# Reading a minibinder interface with Entamoeba ADP-ribosylation factor

The target, ADP-ribosylation factor from Entamoeba: MFSLAKEVVSLCKKKPNPSLKIMIVGIDGAGKTHFEEYFGSIIGHIPLQEVYEMTTIGVNTKVIQYGGFELSLWDIGGTASFRNVWKRYLNESNCIIYCIDSSNEQRLNEAYDAFTEFKRSDNKDLPVCFVLTKSDQLHPTVDLSVKSFITTQSCVSSIKYFSIKTAHNEIPQVEDIADWCIQHALF

The starting minibinder, 93 residues long: SLEELKRKARETIALAKKWLEVIKREGEENYERYKNFVNLLEALAETDPLDVARLLIAMGEFFKRWAKSEEAKALLEKVKENAKKVAEEYASQ

In silico complex, binder last:
């Protein structure tokens, strides 16, 4: 109760809109930055505001107003040498979006291993939303592999996945992702 | 005054609890999560009424889009409207 109460109040920080920090992570080439652009700009009627340029190597932030919330999107670099940095952001974050390139079978195990190692440092049991990019090129074998991996994440209390296509025209799907993150990070 | 803010926040929480009863009858899959959230806001209403009001506004806006009945939608509108009055009154002080 006391620890949870402090966490809920911190979302407001005496601001009119509650603020949620969403980590966007995934190995390099997972479509993470393109998805983040889509998420922020294609929701459409929300002005894009850059709070910061990249503050350190491989971190990009974007702040949007959506559904009565301030969403701070933290796109963190996914090259192998940078993956150890992901864990530094767990304590400040309310939700994890993990991007997987569903068209690239050769790198699926690398993506799974990177997630597993990263999540091992999560003492808050943050909600995880898997975003399967390039789903218009998805093979049945890859689909089964990703779904199987996701089911092995039973230690994550709140987990969901969404498949998105390379051509990102579908506004309701992006809104569903945002709504899921808000629902599970706060409610 | 702070005491008036606390009273108005508690009144708004009562409306949110009525909304909880409606969605429970509607079979809301996540009812327990939303109940726990409203109970947390109730516990914070004495110490953080402005923050509670802001969270109630956000809740009202968020769930109104998903309301399955006019009864639920009307309660969420009342929650949002009352919470806005609390936040506005605080800012005027």
């Amino acid at each position: 109760m006391f620890s949870l109460a402090k966490e809920v109040v911190s979302l407001c920080k005496k601001k009119p809109n509650p603020s949620l920090k969403i980590m966007i992570v995934g190995i390099d080439g997972a479509g993470k930055t393109h998805f983040e652009e889509y998420f922020g700009s294609i929701i459409g009627h929300i002005p894009l505001q850059e709070v910061y340029e990249m503050t350190t190597i491989g971190v990009n932030t974007k702040v949007i107003q959506y559904g009565g919330f301030e969403l701070s999107l933290w796109d963190i670099g996914g090259t192998a040498s940078f993956r150890n940095v992901w864990k530094r952001y767990l304590n400040e974050s309310n939700c994890i979006i993990y991007c997987i390139d569903s068209s690239n079978e050769q790198r699926l195990n690398e993506a799974y291993d990177a997630f597993t190692e990263f999540k091992r440092s999560d003492n808050k049991d943050l909600p995880v939303c898997f975003v399967l990019t390039k789903s218009d090129q998805l093979h049945p074998t890859v689909d089964l592999s990703v779904k199987s991996f996701i089911t092995t994440q039973s230690c994550v209390s709140s987990i969901k996945y969404f498949s998105i296509k390379t051509a990102h025209n579908e506004i309701p799907q992006v809104e569903d992702i945002a709504d899921w993150c808000i629902q599970h990070a706060l409610f | 005054s702070l005491e008036e803010l606390k009273r108005k926040a508690r009144e708004t929480i009562a409306l949110a609890k009525k909304w909880l009863e409606v969605i429970k009858r509607e079979g809301e899959e996540n009812y327990e999560r939303y109940k726990n959230f409203v109970n947390l806001l109730e516990a914070l209403a004495e110490t953080d009424p402005l923050d509670v009001a802001r969270l109630l506004i956000a809740m009202g806006e968020f769930f109104k889009r998903w309301a399955k009945s006019e009864e639920a939608k009307a309660l969420l509108e009342k929650v949002k409207e009352n919470a806005k009055k609390v936040a506005e009154e605080y800012a005027s002080q």

The site combines the target's N-terminal helix (Leu4 to Cys12), the loop from Lys15 to Pro18, a turn from Tyr66 to Phe69, and the C-terminal stretch from Asp179 to Phe187. The binder meets it mainly with helices 2 and 3.

Every structure and binding effect here is computed, not measured. Each step mutates the parent, meaning the best design so far. Mutated residues belong to the binder, and the residues they touch belong to the target.

## Around the target's C-terminal helix

Q: Binder Trp66 rests against target Asp179. In which direction does W66K push predicted binding?

A: Upward, and W66K joins the parent. The lysine only grazes Asp179 and Gln183, so closer packing is not the explanation. A flexible, positive side chain probably suits this acidic, polar patch better than a bulky ring.

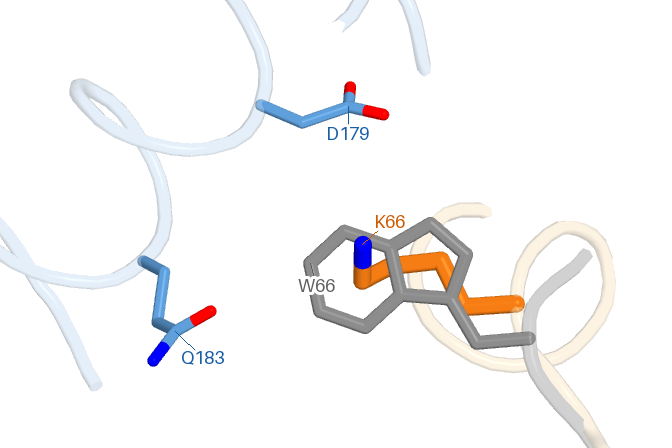
W66K beside target Asp179 and Gln183, with the old side chain gray, the new one orange and target residues blue. Only one of the repeated predictions is pictured each time, with dashes for its possible hydrogen bonds; the description keeps to bonds found in a majority of the models.

Q: Binder Glu61 brushes Gly67 and Gly68, while binder Arg65 hydrogen-bonds to target Tyr66 and forms a salt bridge with Asp179. If the binder carried E61S and R65H, would modelled binding get stronger?

A: No, it would weaken, so the parent stays. Ser61 still brushes the glycines, but His65 finds no lasting partner, and binder Phe62 loses Gln183. The missing arginine bonds are the likely cause, though this step cannot separate the mutations.

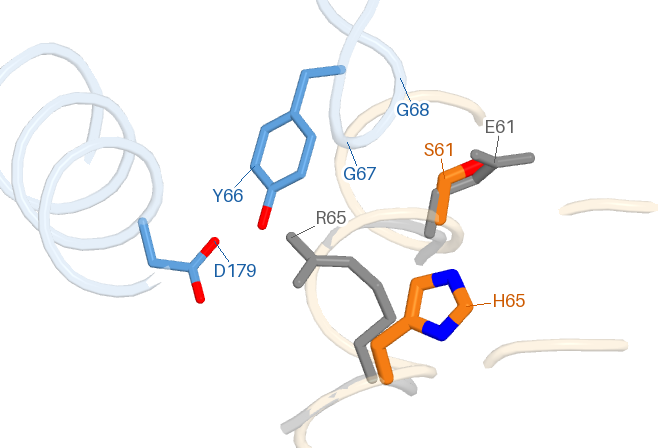
E61S and R65H with target Tyr66, Gly67, Gly68 and Asp179.

Q: Binder Tyr34, on helix 2, hydrogen-bonds to Gln183 and leans on Phe187. Claim: Y34L is predicted to bind better than the parent. Agree or disagree?

A: Disagree; it comes out about equal and is not kept. Leu34 loses the hydrogen bond but still meets Phe187, which suggests that packing matters more here than the hydroxyl.

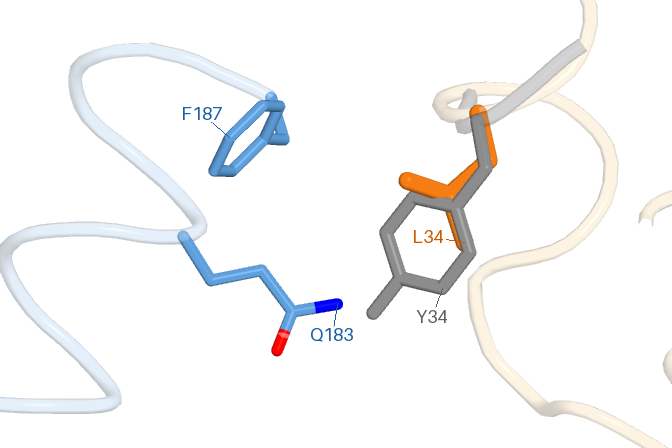
Y34L with target Gln183 and Phe187.

## The N-terminal helix and its adjoining loop

Q: Binder Ile57, on helix 3, makes no consistent contact with the target. Does I57K make this a better binder in the model?

A: Yes, a far better one, and I57K is carried forward. Lys57 hydrogen-bonds to Asn17, and binder Glu61 settles against Gly67. The long side chain apparently delivers a donor to a polar loop that isoleucine cannot engage.

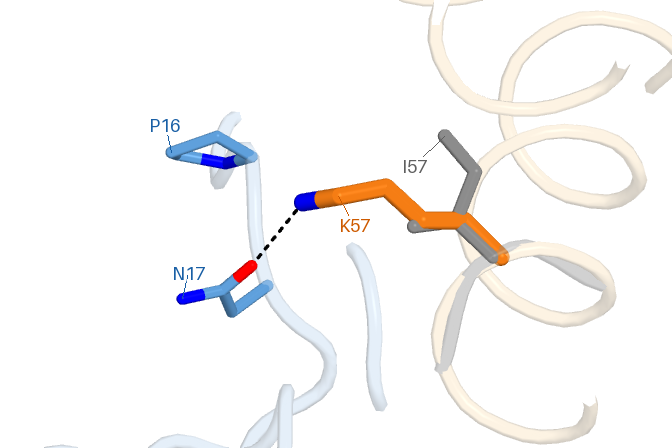
I57K with target Pro16 and Asn17.

Q: Binder Leu55, on helix 3, sits against Cys12 and Pro18. How would L55I change the predicted interaction?

A: It would weaken it, so leucine stays. Ile55 touches Val8 and Cys12 but not Pro18. Both residues are hydrophobic, so shape is the likely issue: branching nearer the backbone may leave the proline uncovered.

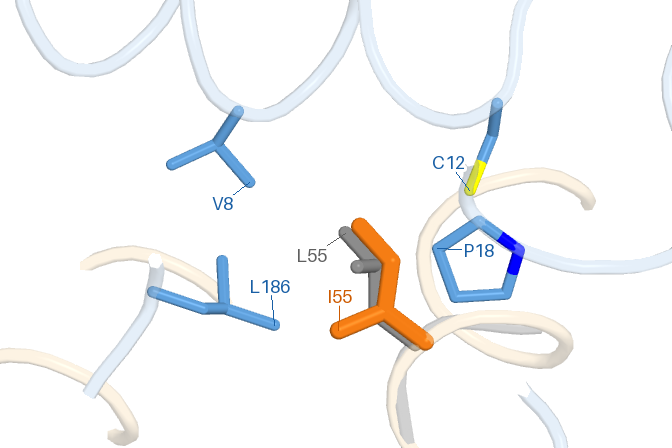
L55I with target Val8, Cys12, Pro18 and Leu186.

Q: Binder Asp51, early in helix 3, touches Cys12. In which direction does D51M push computed binding?

A: Downward, and the mutation is dropped. Met51 reaches both Val9 and Cys12, while binder Asp48 loses Val9 and binder Phe62 gains Phe69. These contacts do not clearly explain the decline.

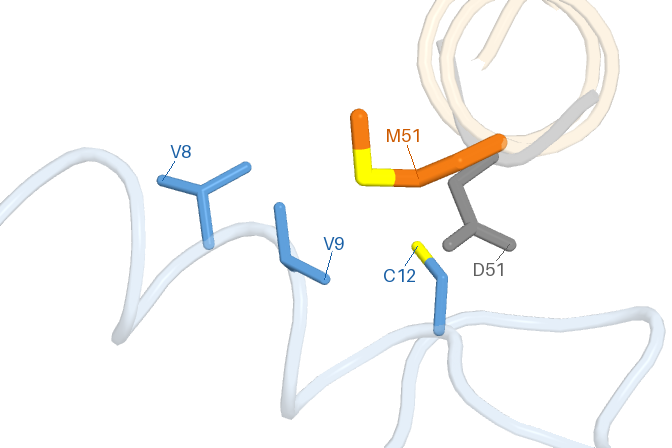
D51M with target Val8, Val9 and Cys12.

Q: Binder Arg54, on helix 3, lies along Lys15 and hydrogen-bonds to its backbone. If the binder carried R54Y, would predicted binding get stronger?

A: No, it would stay about the same, and arginine remains. Tyr54 loses that bond but lies across Lys14, Lys15 and Pro16, while binder Asp51 bonds to the Lys14 backbone. The gains plausibly offset the loss.

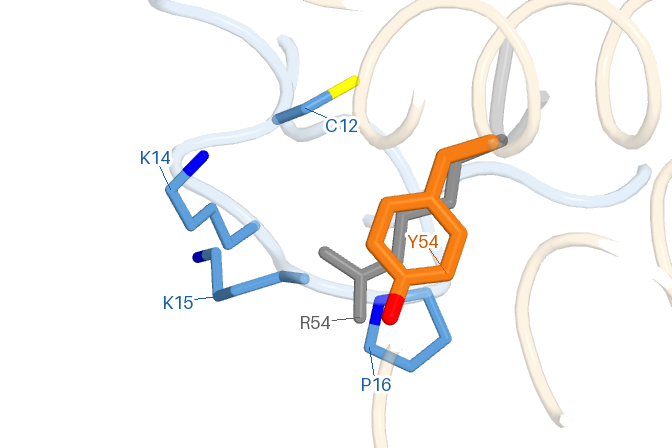
R54Y with target Cys12, Lys14, Lys15 and Pro16.

## Opposite sides of the site

Q: Binder Asp48, in a loop, touches Val9, and binder Phe63, on helix 3, touches Phe187. Claim: D48E with F63L is predicted to bind better than the parent. Agree or disagree?

A: Agree, and both mutations enter the parent. Glu48 and Leu63 keep the same partners, while binder Arg33 gains contact with Phe187 and binder Phe62 with Phe69. The smaller leucine may let its neighbors settle, or the longer glutamate may fit better; neither can be credited alone.

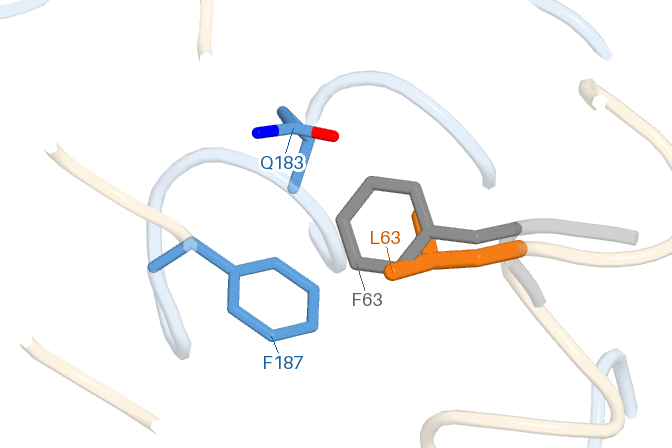
F63L with target Gln183 and Phe187.

Q: Binder Arg65, on helix 3, still links target Tyr66 and Asp179. Does R65M improve predicted binding?

A: No, it makes it far worse and is discarded. The model cannot place this variant reliably. Methionine offers length without charge or hydrogen-bond donors, so, as in the histidine step, losing arginine's polar bonds is the likely cause.

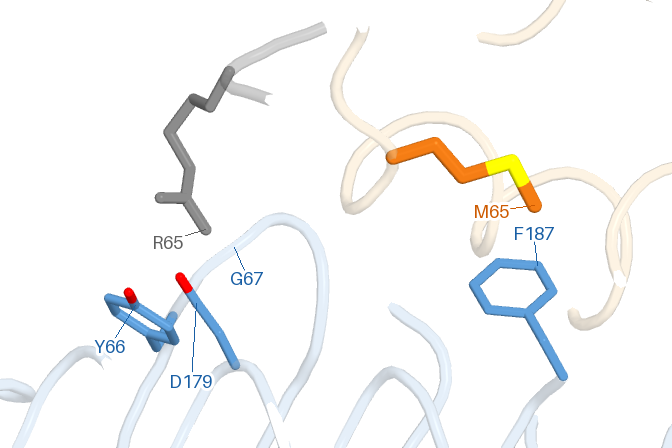
R65M laid onto the parent's pose, with target Tyr66, Gly67, Asp179 and Phe187.

## The Val8 face and the glycine turn

Q: Binder Leu44, on helix 2, covers Ala5 and Val9. How would L44S change the modelled interaction?

A: It likely wouldn't change it, and the parent stands. Ser44 only skims those residues, and binder Leu40 loses Val8. However, binder Phe37 picks up Val8, and binder Asp51 and Leu55 pick up Val9, which may compensate.

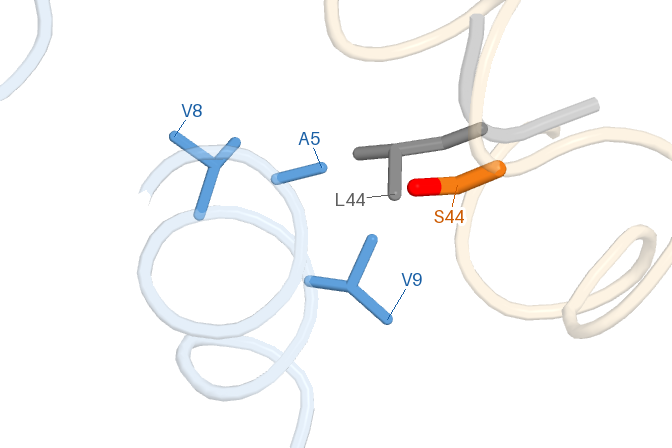
L44S with target Ala5, Val8 and Val9.

Q: Binder Leu40, one turn away, nestles against Leu4, Ala5 and Val8. In which direction does L40I push predicted binding?

A: Neither way, so leucine is retained. Ile40 keeps Leu4 and Val8 but lets go of Ala5, and binder Leu55 gains Leu11. This patch seems less particular about branching than the one facing binder position 55.

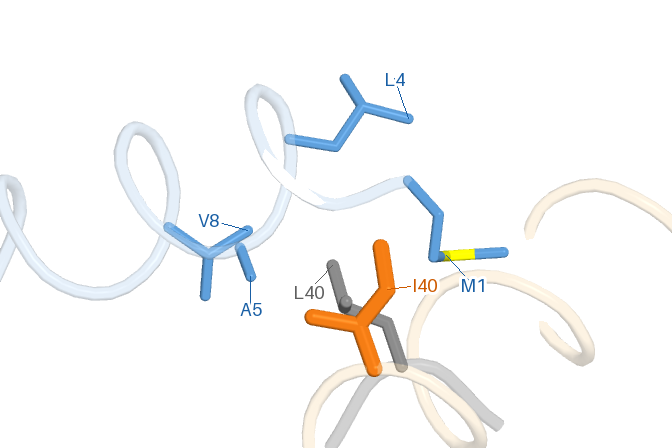
L40I with target Met1, Leu4, Ala5 and Val8.

Q: Binder Glu61, on helix 3, lies over Gly67 and Gly68. If the binder carried E61M, would computed binding get stronger?

A: No, it would be much the same, and the parent is unchanged. Met61 covers the same glycines. They offer only backbone, so the contact probably depends little on the side chain's charge.

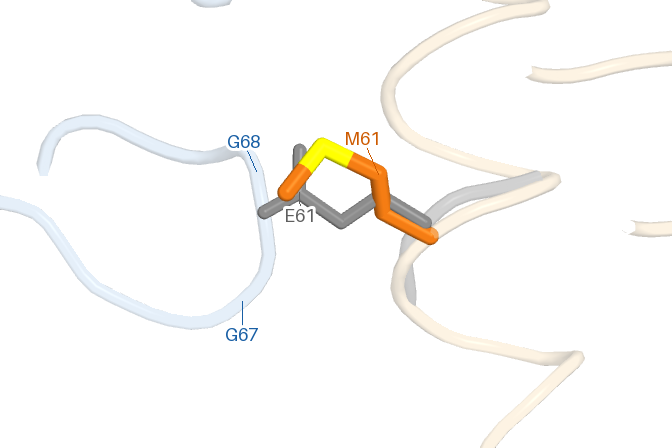
E61M with target Gly67 and Gly68.

Q: Binder Leu44 still covers Ala5 and Val9. Claim: L44Q is expected to bind better than the parent. Agree or disagree?

A: Disagree; it is roughly level and is not adopted. Gln44 keeps both contacts, while nearby packing shifts. Together with the serine result, this suggests that position 44 does not need a hydrophobic residue.

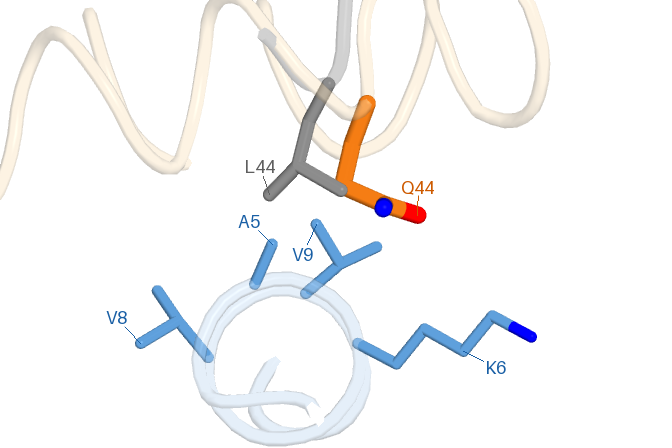
L44Q with target Ala5, Lys6, Val8 and Val9.

## Around target Phe187

Q: Binder Tyr34 hydrogen-bonds to Gln183 and presses against both it and Phe187. Does Y34V make this a better binder in the model?

A: No, a much worse one, so tyrosine stays. Val34 hardly reaches Phe187, and a new salt bridge from binder Lys66 to Asp179 does not rescue it. Since leucine is tolerated without the hydrogen bond, albeit in an earlier parent, valine's shorter reach or lower helix propensity is the likelier problem.

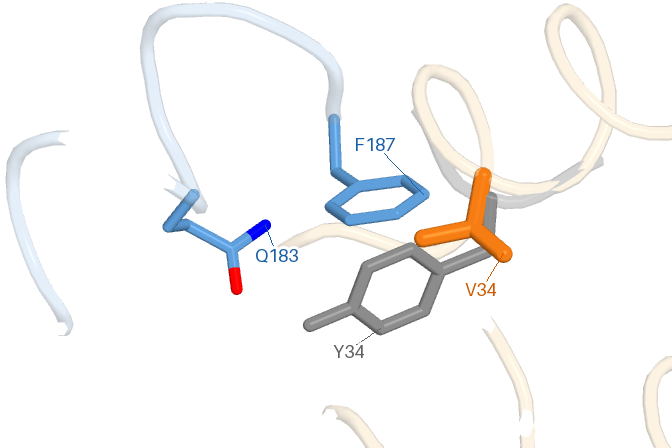
Y34V with target Gln183 and Phe187.

Q: Binder Arg33, on helix 2, lies against Phe187. How would R33W change the predicted interaction?

A: It would weaken it greatly, and arginine is kept. Trp33 still touches Phe187, but binder Leu55 loses Val8 and binder Glu61 loses Gly67. The rigid ring may shift the whole binder, though these small contact changes hardly explain so large a drop.

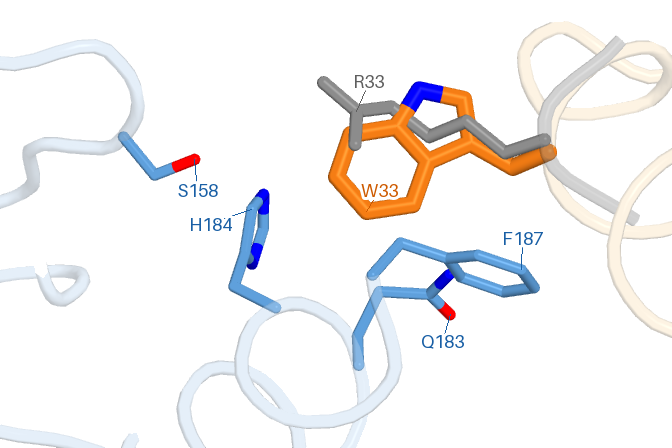
R33W with target Ser158, Gln183, His184 and Phe187.

Q: Binder Leu63 meets Phe187 from helix 3. In which direction does L63Q push modelled binding?

A: Sharply downward, so leucine remains. No dependable bound arrangement emerges. Phenylalanine and leucine both give Phe187 a nonpolar neighbor, whereas glutamine would probably bury a polar amide against the ring.

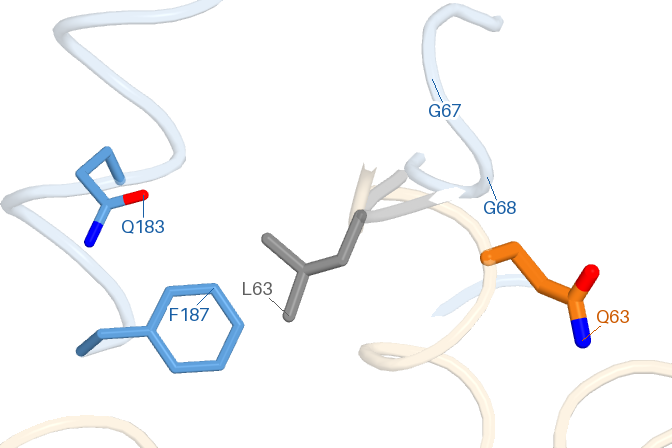
L63Q laid onto the parent's pose, with target Gly67, Gly68, Gln183 and Phe187.

Q: Binder Tyr34 engages Gln183 and Phe187, and binder Leu40 touches Leu4, Ala5 and Val8. If the binder carried Y34E and L40F, would predicted binding get stronger?

A: No, it would be far weaker, and neither mutation is kept. The modelled complex is too uncertain to show contacts. A charge beside Phe187 may be costly, or the larger ring may crowd the target's N-terminal helix; this step cannot tell which.

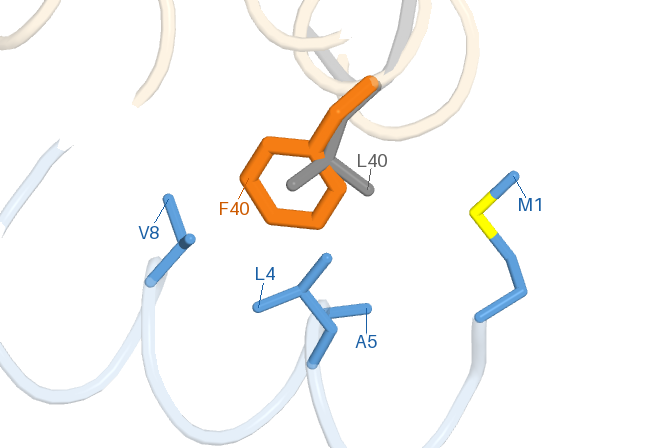
L40F laid onto the parent's pose, with target Met1, Leu4, Ala5 and Val8.

## The whole interface

The best design carries D48E, I57K, F63L and W66K, and is predicted to bind far better than the start, with a confidently modelled interface.

Its sequence: SLEELKRKARETIALAKKWLEVIKREGEENYERYKNFVNLLEALAETEPLDVARLLKAMGEFLKRKAKSEEAKALLEKVKENAKKVAEEYASQ

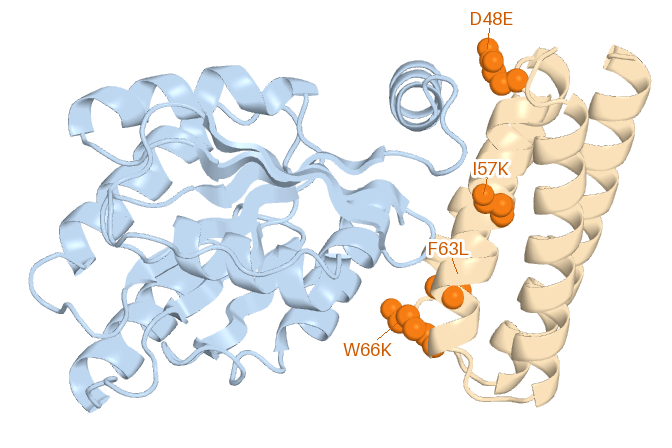
The final complex, with the target pale blue, the binder pale orange and side chains that differ from the start as orange spheres.

The predictions favor a nonpolar cradle for target Phe187, built from binder Tyr34, Phe37, Met59, Phe62 and Leu63, with Arg33 alongside. Position 34 seems to need the reach of tyrosine or leucine, and position 63 a hydrophobic side chain. At binder position 55, leucine is preferred, spanning target Val8, Cys12 and Pro18.

They also favor long, positive side chains at the polar edges. Binder Lys57 bonds to target Asn17 and the Pro16 backbone, binder Arg65 links target Tyr66 and Asp179, and binder Lys66 bonds to target Gln183 in the final model. Binder positions 40, 44, 54 and 61 tolerate the single mutations tried, without gain.

For predicted binding, avoid isoleucine at binder position 55 and methionine at 51. Above all, avoid replacing Arg65, or placing tryptophan at 33, valine at 34 or glutamine at 63.